Scientist: The target is alpha-ribazole phosphatase from Cytophagales: MKEIWLVRHTTPKIAKGIAYGQADLDVIDAYPSERNRIKGFLQGQYNAQTPVYTSPLKRCHLLATDLAATLGNELKVDDRLMEMNFGVWEQTAWNDIPQETLAPWMNDFVNYRVPEGECFLDVHTRVVSFWDDLLQTNAEKVIVSTHSGVIRTLLCHVLDIPLKNAFRLDLHYGTISKLTHHKDLSKVVYFNH

The starting design is a 63-residue minibinder: MREDYIDMLQVAGWVFDDEDSDEVIDEFQKLMDELIGKGESGKYPNTKDFLIHVVFELIKRMR

Backbone model:
Amino acid sequence: MKEIWLVRHTTPKIAKGIAYGQADLDVIDAYPSERNRIKGFLQGQYNAQTPVYTSPLKRCHLLATDLAATLGNELKVDDRLMEMNFGVWEQTAWNDIPQETLAPWMNDFVNYRVPEGECFLDVHTRVVSFWDDLLQTNAEKVIVSTHSGVIRTLLCHVLDIPLKNAFRLDLHYGTISKLTHHKDLSKVVYFNH
Amino acid sequence: MREDYIDMLQVAGWVFDDEDSDEVIDEFQKLMDELIGKGESGKYPNTKDFLIHVVFELIKRMR
């Protein structure tokens, strides 16, 4: 049996109303408080053999580094854990994106690729690839530091939810979602904790 | 109409991921009702295009 904790990164340092995904943002000054809440919740649930996987983006990698330092855990960076690439919209105010270029995405964010970026189906594809590889490992406990889009696509995958409905799943900054996997059955134990 | 409404709430979820989702839903509904009352829904060829417009107006008001 495998236990997997998916952690959404802490609050990024960016103004409200700005689109971002793979832009490599810093975290806010309150990061130590947010980190300590996550560490406190996970305390006693994992051991020194638990690998910590992370998106390479600073807001995830910083958290993963601090979690791994607790018991000297192995830190594993995986690019498949990065947030959706918003391409030419990265760090642009949603209000400044021309409506004629934004409207096709609003019509079908699952299949419409942002110019120089991804669609949500692209994210799903790479996240499922990561998940399948993770399930082949011998680790019984795994921590994953990643982004809301990644966690949403994975929850949709496990629960057979259409990707267009991914936002029926609330996921706030610094929250933890727990999955288990046993004999071909993956279960969601909780999300957004 | 109901499916298109729920689909556009998913889009609002992307745009306003850093906001309270219940508040976003309430503001979306309030703005949609206001624009319908002004006759703006009739300016669009279908419900989904009108609801996309509602998201654009919501972006202006909440940002």

How does it sit?

Colleague: Its first helix sets W14 among target M84, F86, W105, F109, F120 and F167, while the third lies along target W94 to N107. Binder E3 and D7 form salt bridges with target K164, and D17 with target R8 and R152. All structures and outcomes here are model predictions, so experiments might disagree.

Scientist: What does the first trial, V11F with W14I, do?

Colleague: Predicted affinity falls sharply. F11 keeps valine's partners, target M106 and F109, but I14 reaches only W105 and F167 in the aromatic pocket. Poorer filling may contribute, though the substitutions come together.

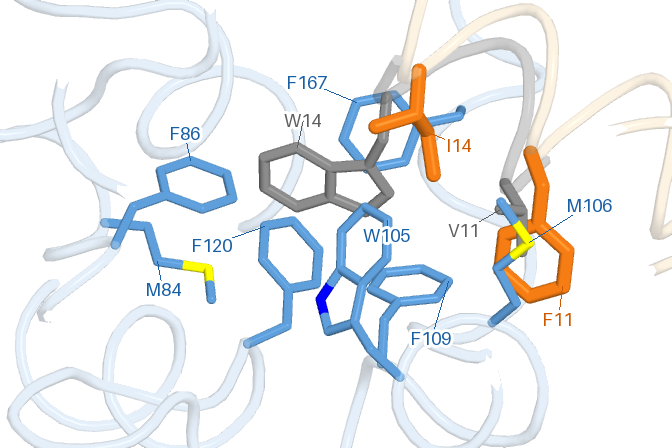
W14I and V11F near target W105, F109 and F167, with old side chains gray, new ones orange and target residues blue. These views use one predicted model apiece and draw its polar contacts as dashes; the text counts only contacts that most of the models share.

Scientist: And Q10L with V15I?

Colleague: The calculation favors them, making this the running best. L10 trades hydrogen bonds to the target backbone for packing against F167 and R168. I15 still meets target W94 and W105, perhaps fitting more snugly with its extra carbon.

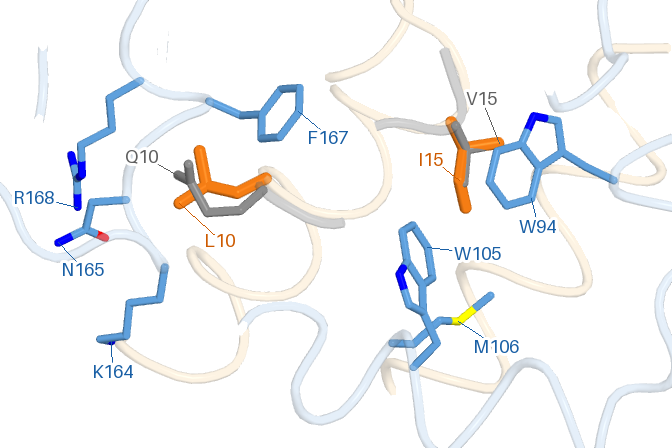
Q10L and V15I near target W94, W105, F167 and R168.

Scientist: Building on that, E3V with D18N?

Colleague: They are expected to reduce affinity greatly. The pose shifts: V3 lies against target N107 and F109, both salt bridges to target K164 vanish, and W14 leaves target M84 and W105. N18 has no lasting contact.

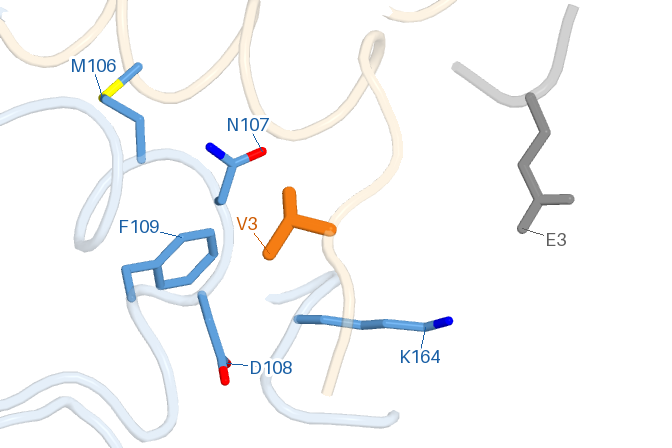
E3V near target N107, F109 and K164, with the old binder overlaid on the new pose.

Scientist: How about I15T and R63A?

Colleague: The calculation strongly disfavors them and finds no reliable pose. R63 only grazes the target, so I suspect polar threonine suits target W94 and W105 poorly.

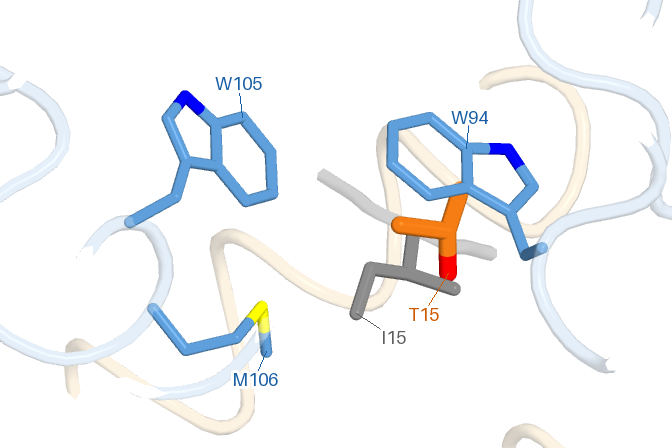
I15T near target W94, W105 and M106.

Scientist: In the third helix, V55L with I59Y?

Colleague: Predicted affinity drops steeply. Position 55 moves from target M106 to W94, Y59 keeps W94 but loses N95, and binder F56 leaves target A103 and M106. The added bulk may unseat this helix.

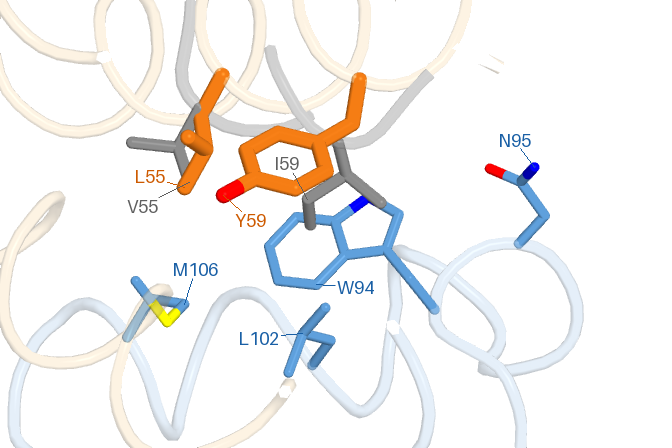
V55L and I59Y near target W94, N95 and M106.

Scientist: What about G13D with I59F?

Colleague: This pair is disfavored by the calculation. F59 adds packing on target L102, but D13 finds no stable partner, and binder D17 loses its salt bridges to target R8 and R152, which may outweigh that gain.

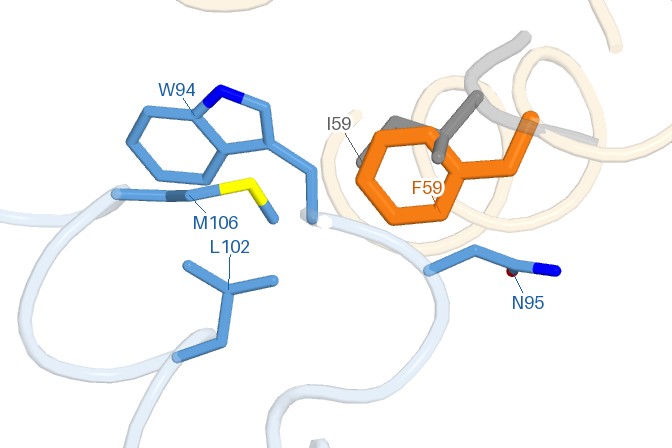
I59F near target W94, N95 and L102.

Scientist: Next, L10Q with W14Y?

Colleague: Predicted affinity rises, and this becomes the running best. The restored glutamine's amide hydrogen-bonds to target N165 and the backbone of K164, F167 and R168. Y14 keeps tryptophan's partners except target M84. The polar network may explain the gain, but neither substitution is isolated.

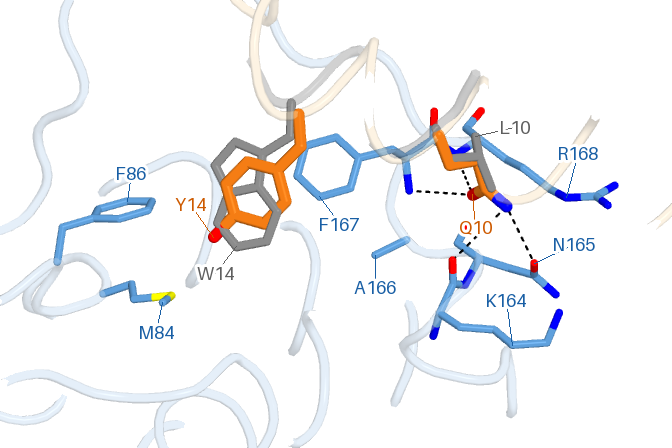
W14Y and L10Q near target F86, K164, N165, F167 and R168.

Scientist: Then M8W and K48Y?

Colleague: A large fall in affinity is predicted. Neither aromatic settles against the target, and position 48 gives up its hydrogen bond to the backbone of target N107. Binder D7 and Q10 also lose their bonds to target K164.

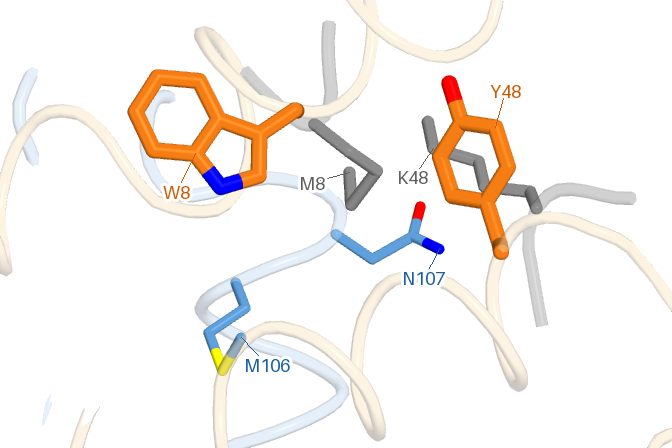
M8W and K48Y near target M106 and N107.

Scientist: What happens with Y14H and I15K?

Colleague: They are heavily disfavored by the calculation, leaving no trustworthy pose. Both positions normally pack against target aromatics, including W105, and burying lysine's charge there is plausibly costly.

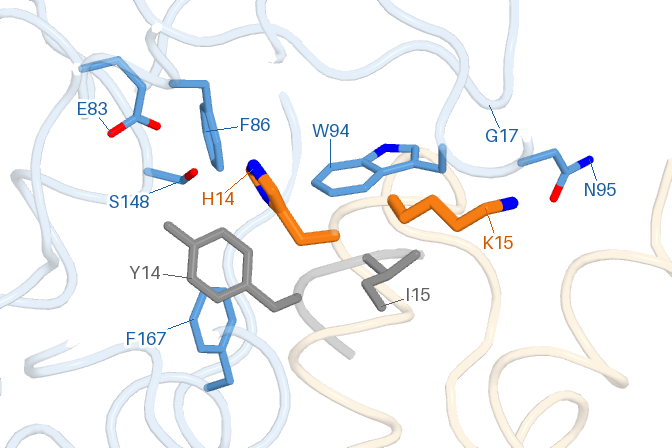
Y14H and I15K near target F86, W94 and F167.

Scientist: And F56L with I59Y?

Colleague: Predicted affinity falls a long way. The smaller L56 keeps target Q99, L102 and M106 but loses A103. Y59 adds a hydrogen bond to the backbone of target G17, evidently without compensating. Every trial so far with an aromatic at 59 scores poorly, though always alongside another substitution.

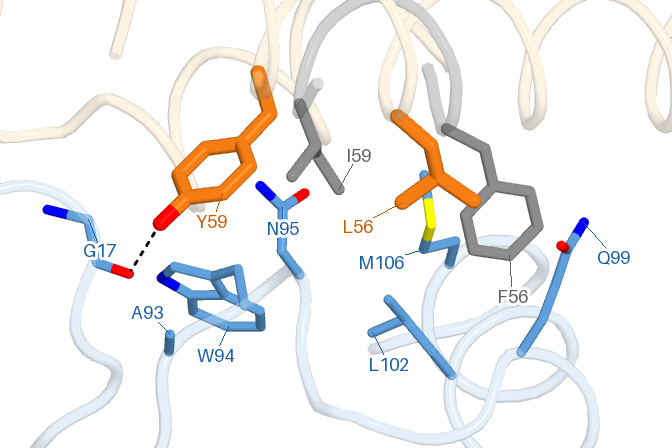
F56L and I59Y near target G17, W94, L102 and M106.

Scientist: How does D7Y with Y14N fare?

Colleague: Predicted affinity holds about level, so the running best stays. N14 retains only target W105 and F167. Y7 replaces its salt bridge with packing on target N107, F109 and K164 and hydrogen bonds to the backbone from M106 to F109, possibly offsetting the emptier pocket.

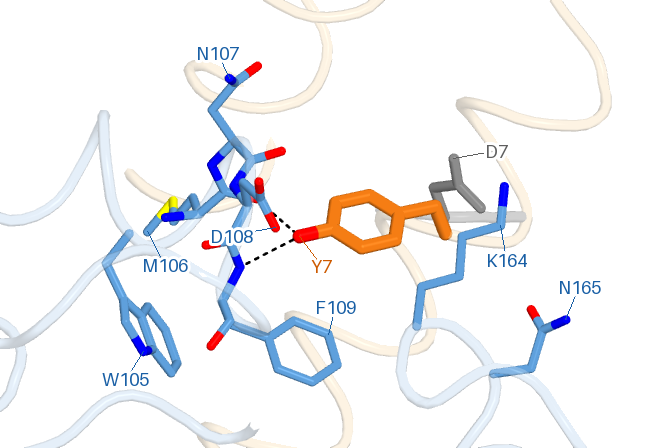
D7Y near target M106, N107, F109 and K164.

Scientist: What of G13L with K48R?

Colleague: They are expected to enhance affinity and are carried forward. Leucine packs against target F167, which glycine merely brushes, and generally suits a helix better. R48 hydrogen-bonds to both the backbone and side chain of target N107. Either could supply the gain.

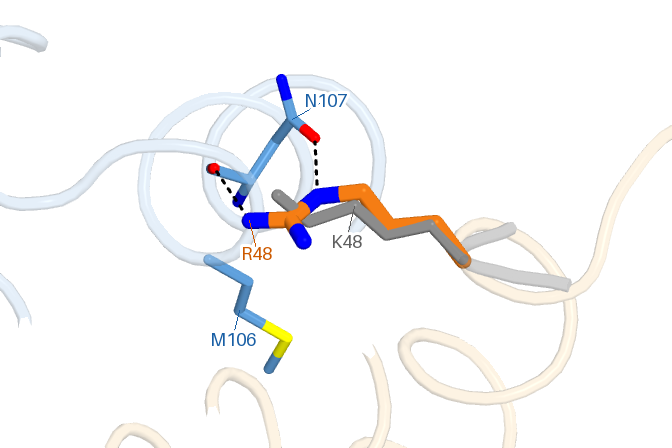
K48R near target M106 and N107.

Scientist: In a binder loop, S41R and G42E?

Colleague: The calculation is essentially indifferent. Neither position holds a contact with the target before or after, and the pair is not kept.

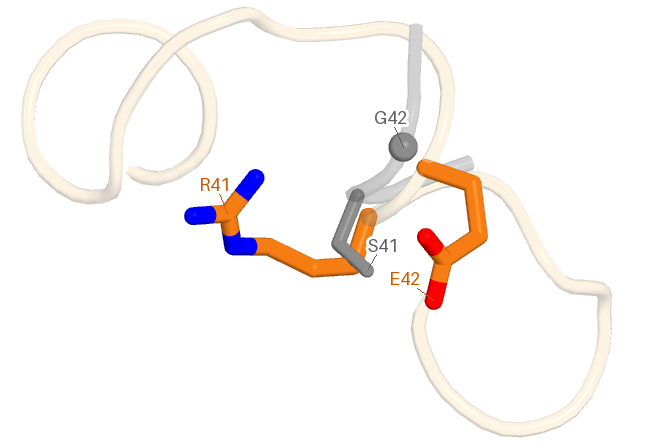
S41R and G42E, with no target residue close enough to draw.

Scientist: And S41R with R63N?

Colleague: Predicted affinity hardly moves, so the running best stands. R41 again has no partner, and the terminal residue goes from skimming target N95 to skimming K16, G17 and N95.

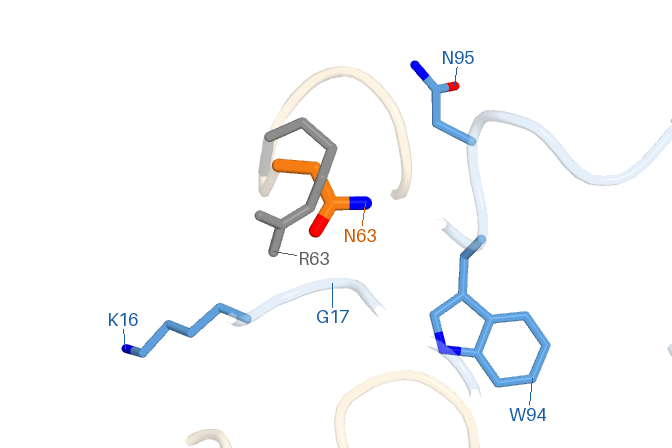
R63N near target K16, G17 and N95.

Scientist: What about Y14F with I59M?

Colleague: No real change in affinity is expected, and neither is kept. F14 loses target F120 but retains the other aromatics, suggesting the hydroxyl is dispensable. Flexible M59 keeps target W94 and N95, adds L102, and hydrogen-bonds to N95 through its backbone.

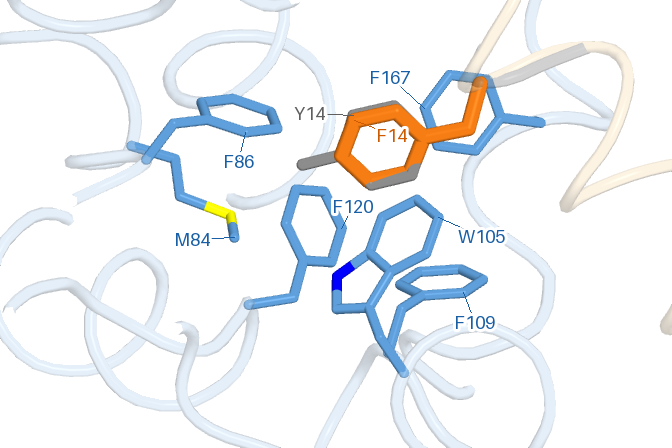
Y14F near target F86, W105, F109, F120 and F167.

Scientist: And D17Q with F56A?

Colleague: The calculation disfavors them severely, and no pose is dependable. Glutamine lacks the charge that pairs with target R8 and R152, while alanine removes the ring covering target Q99, L102, A103 and M106. Either loss could be responsible.

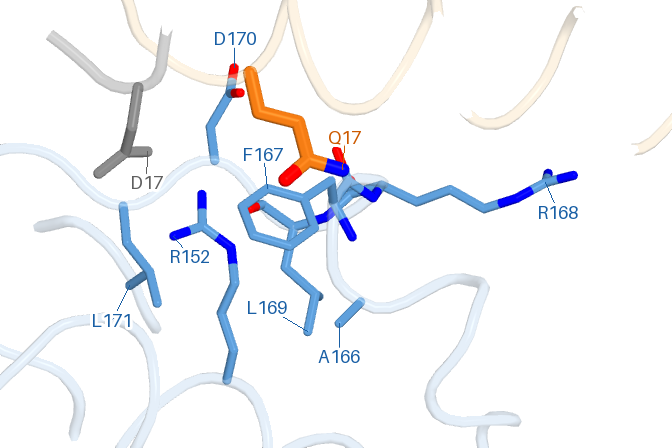
D17Q near target R152 and D170, with the variant overlaid on the earlier design's pose.

Scientist: How about E3M with K60E?

Colleague: Predicted affinity stays much the same, and the running best remains. M3 gives up the salt bridge to target K164, while E60 turns a glancing contact into a hydrogen bond with target N95. These may cancel, or both may matter little.

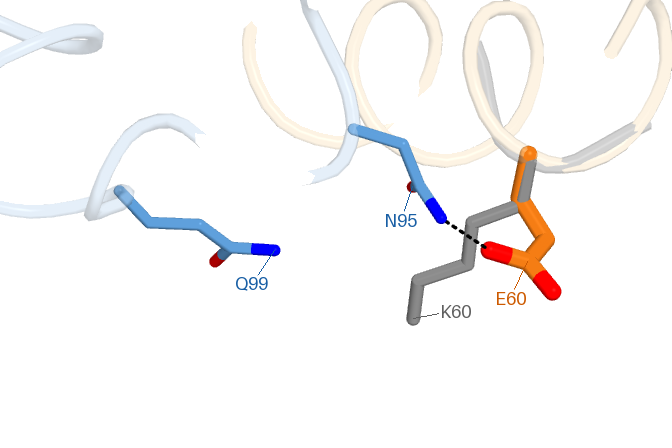
K60E near target N95 and Q99.

Scientist: Which design comes out best overall?

Colleague: The one carrying G13L, W14Y, V15I and K48R, with Q10 restored. Its modelled interface is confident, and its predicted affinity is far above the start's.

Its sequence is: MREDYIDMLQVALYIFDDEDSDEVIDEFQKLMDELIGKGESGKYPNTRDFLIHVVFELIKRMR

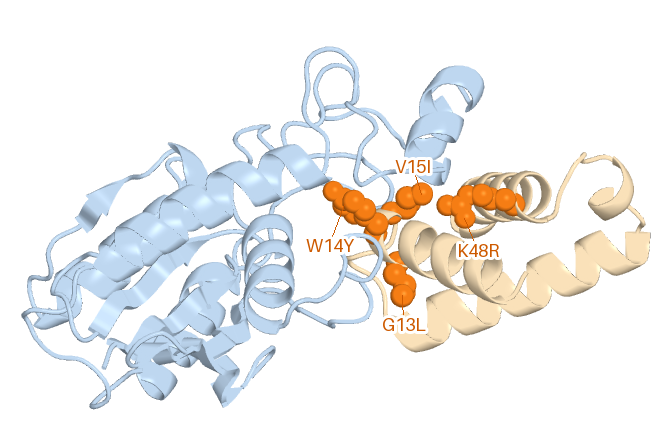
The final complex, with the target pale blue, the binder pale orange and side chains differing from the start as orange spheres.

Scientist: So what does this target want from a binder?

Colleague: The predictions favor a hydrophobic core on the first helix: tyrosine or phenylalanine at 14 in the target's aromatic pocket, isoleucine at 15 against target W94 and W105, valine at 11, and leucine at 13 against target F167. On the third helix, they favor I52, V55, F56 and isoleucine or methionine at 59.

Around that core, they favor polar partners: Q10 for the target backbone near F167, D17 for target R8 and R152, and R48 for target N107. Binder positions 41, 42 and 60 appear tolerant, and a smaller polar residue at 14 holds level when paired with Y7.

Since the substitutions come in pairs, individual blame is uncertain, but the predictions argue against polar or charged residues at 15, aromatics at 48 or 59, shrinking F56 and neutralizing D17.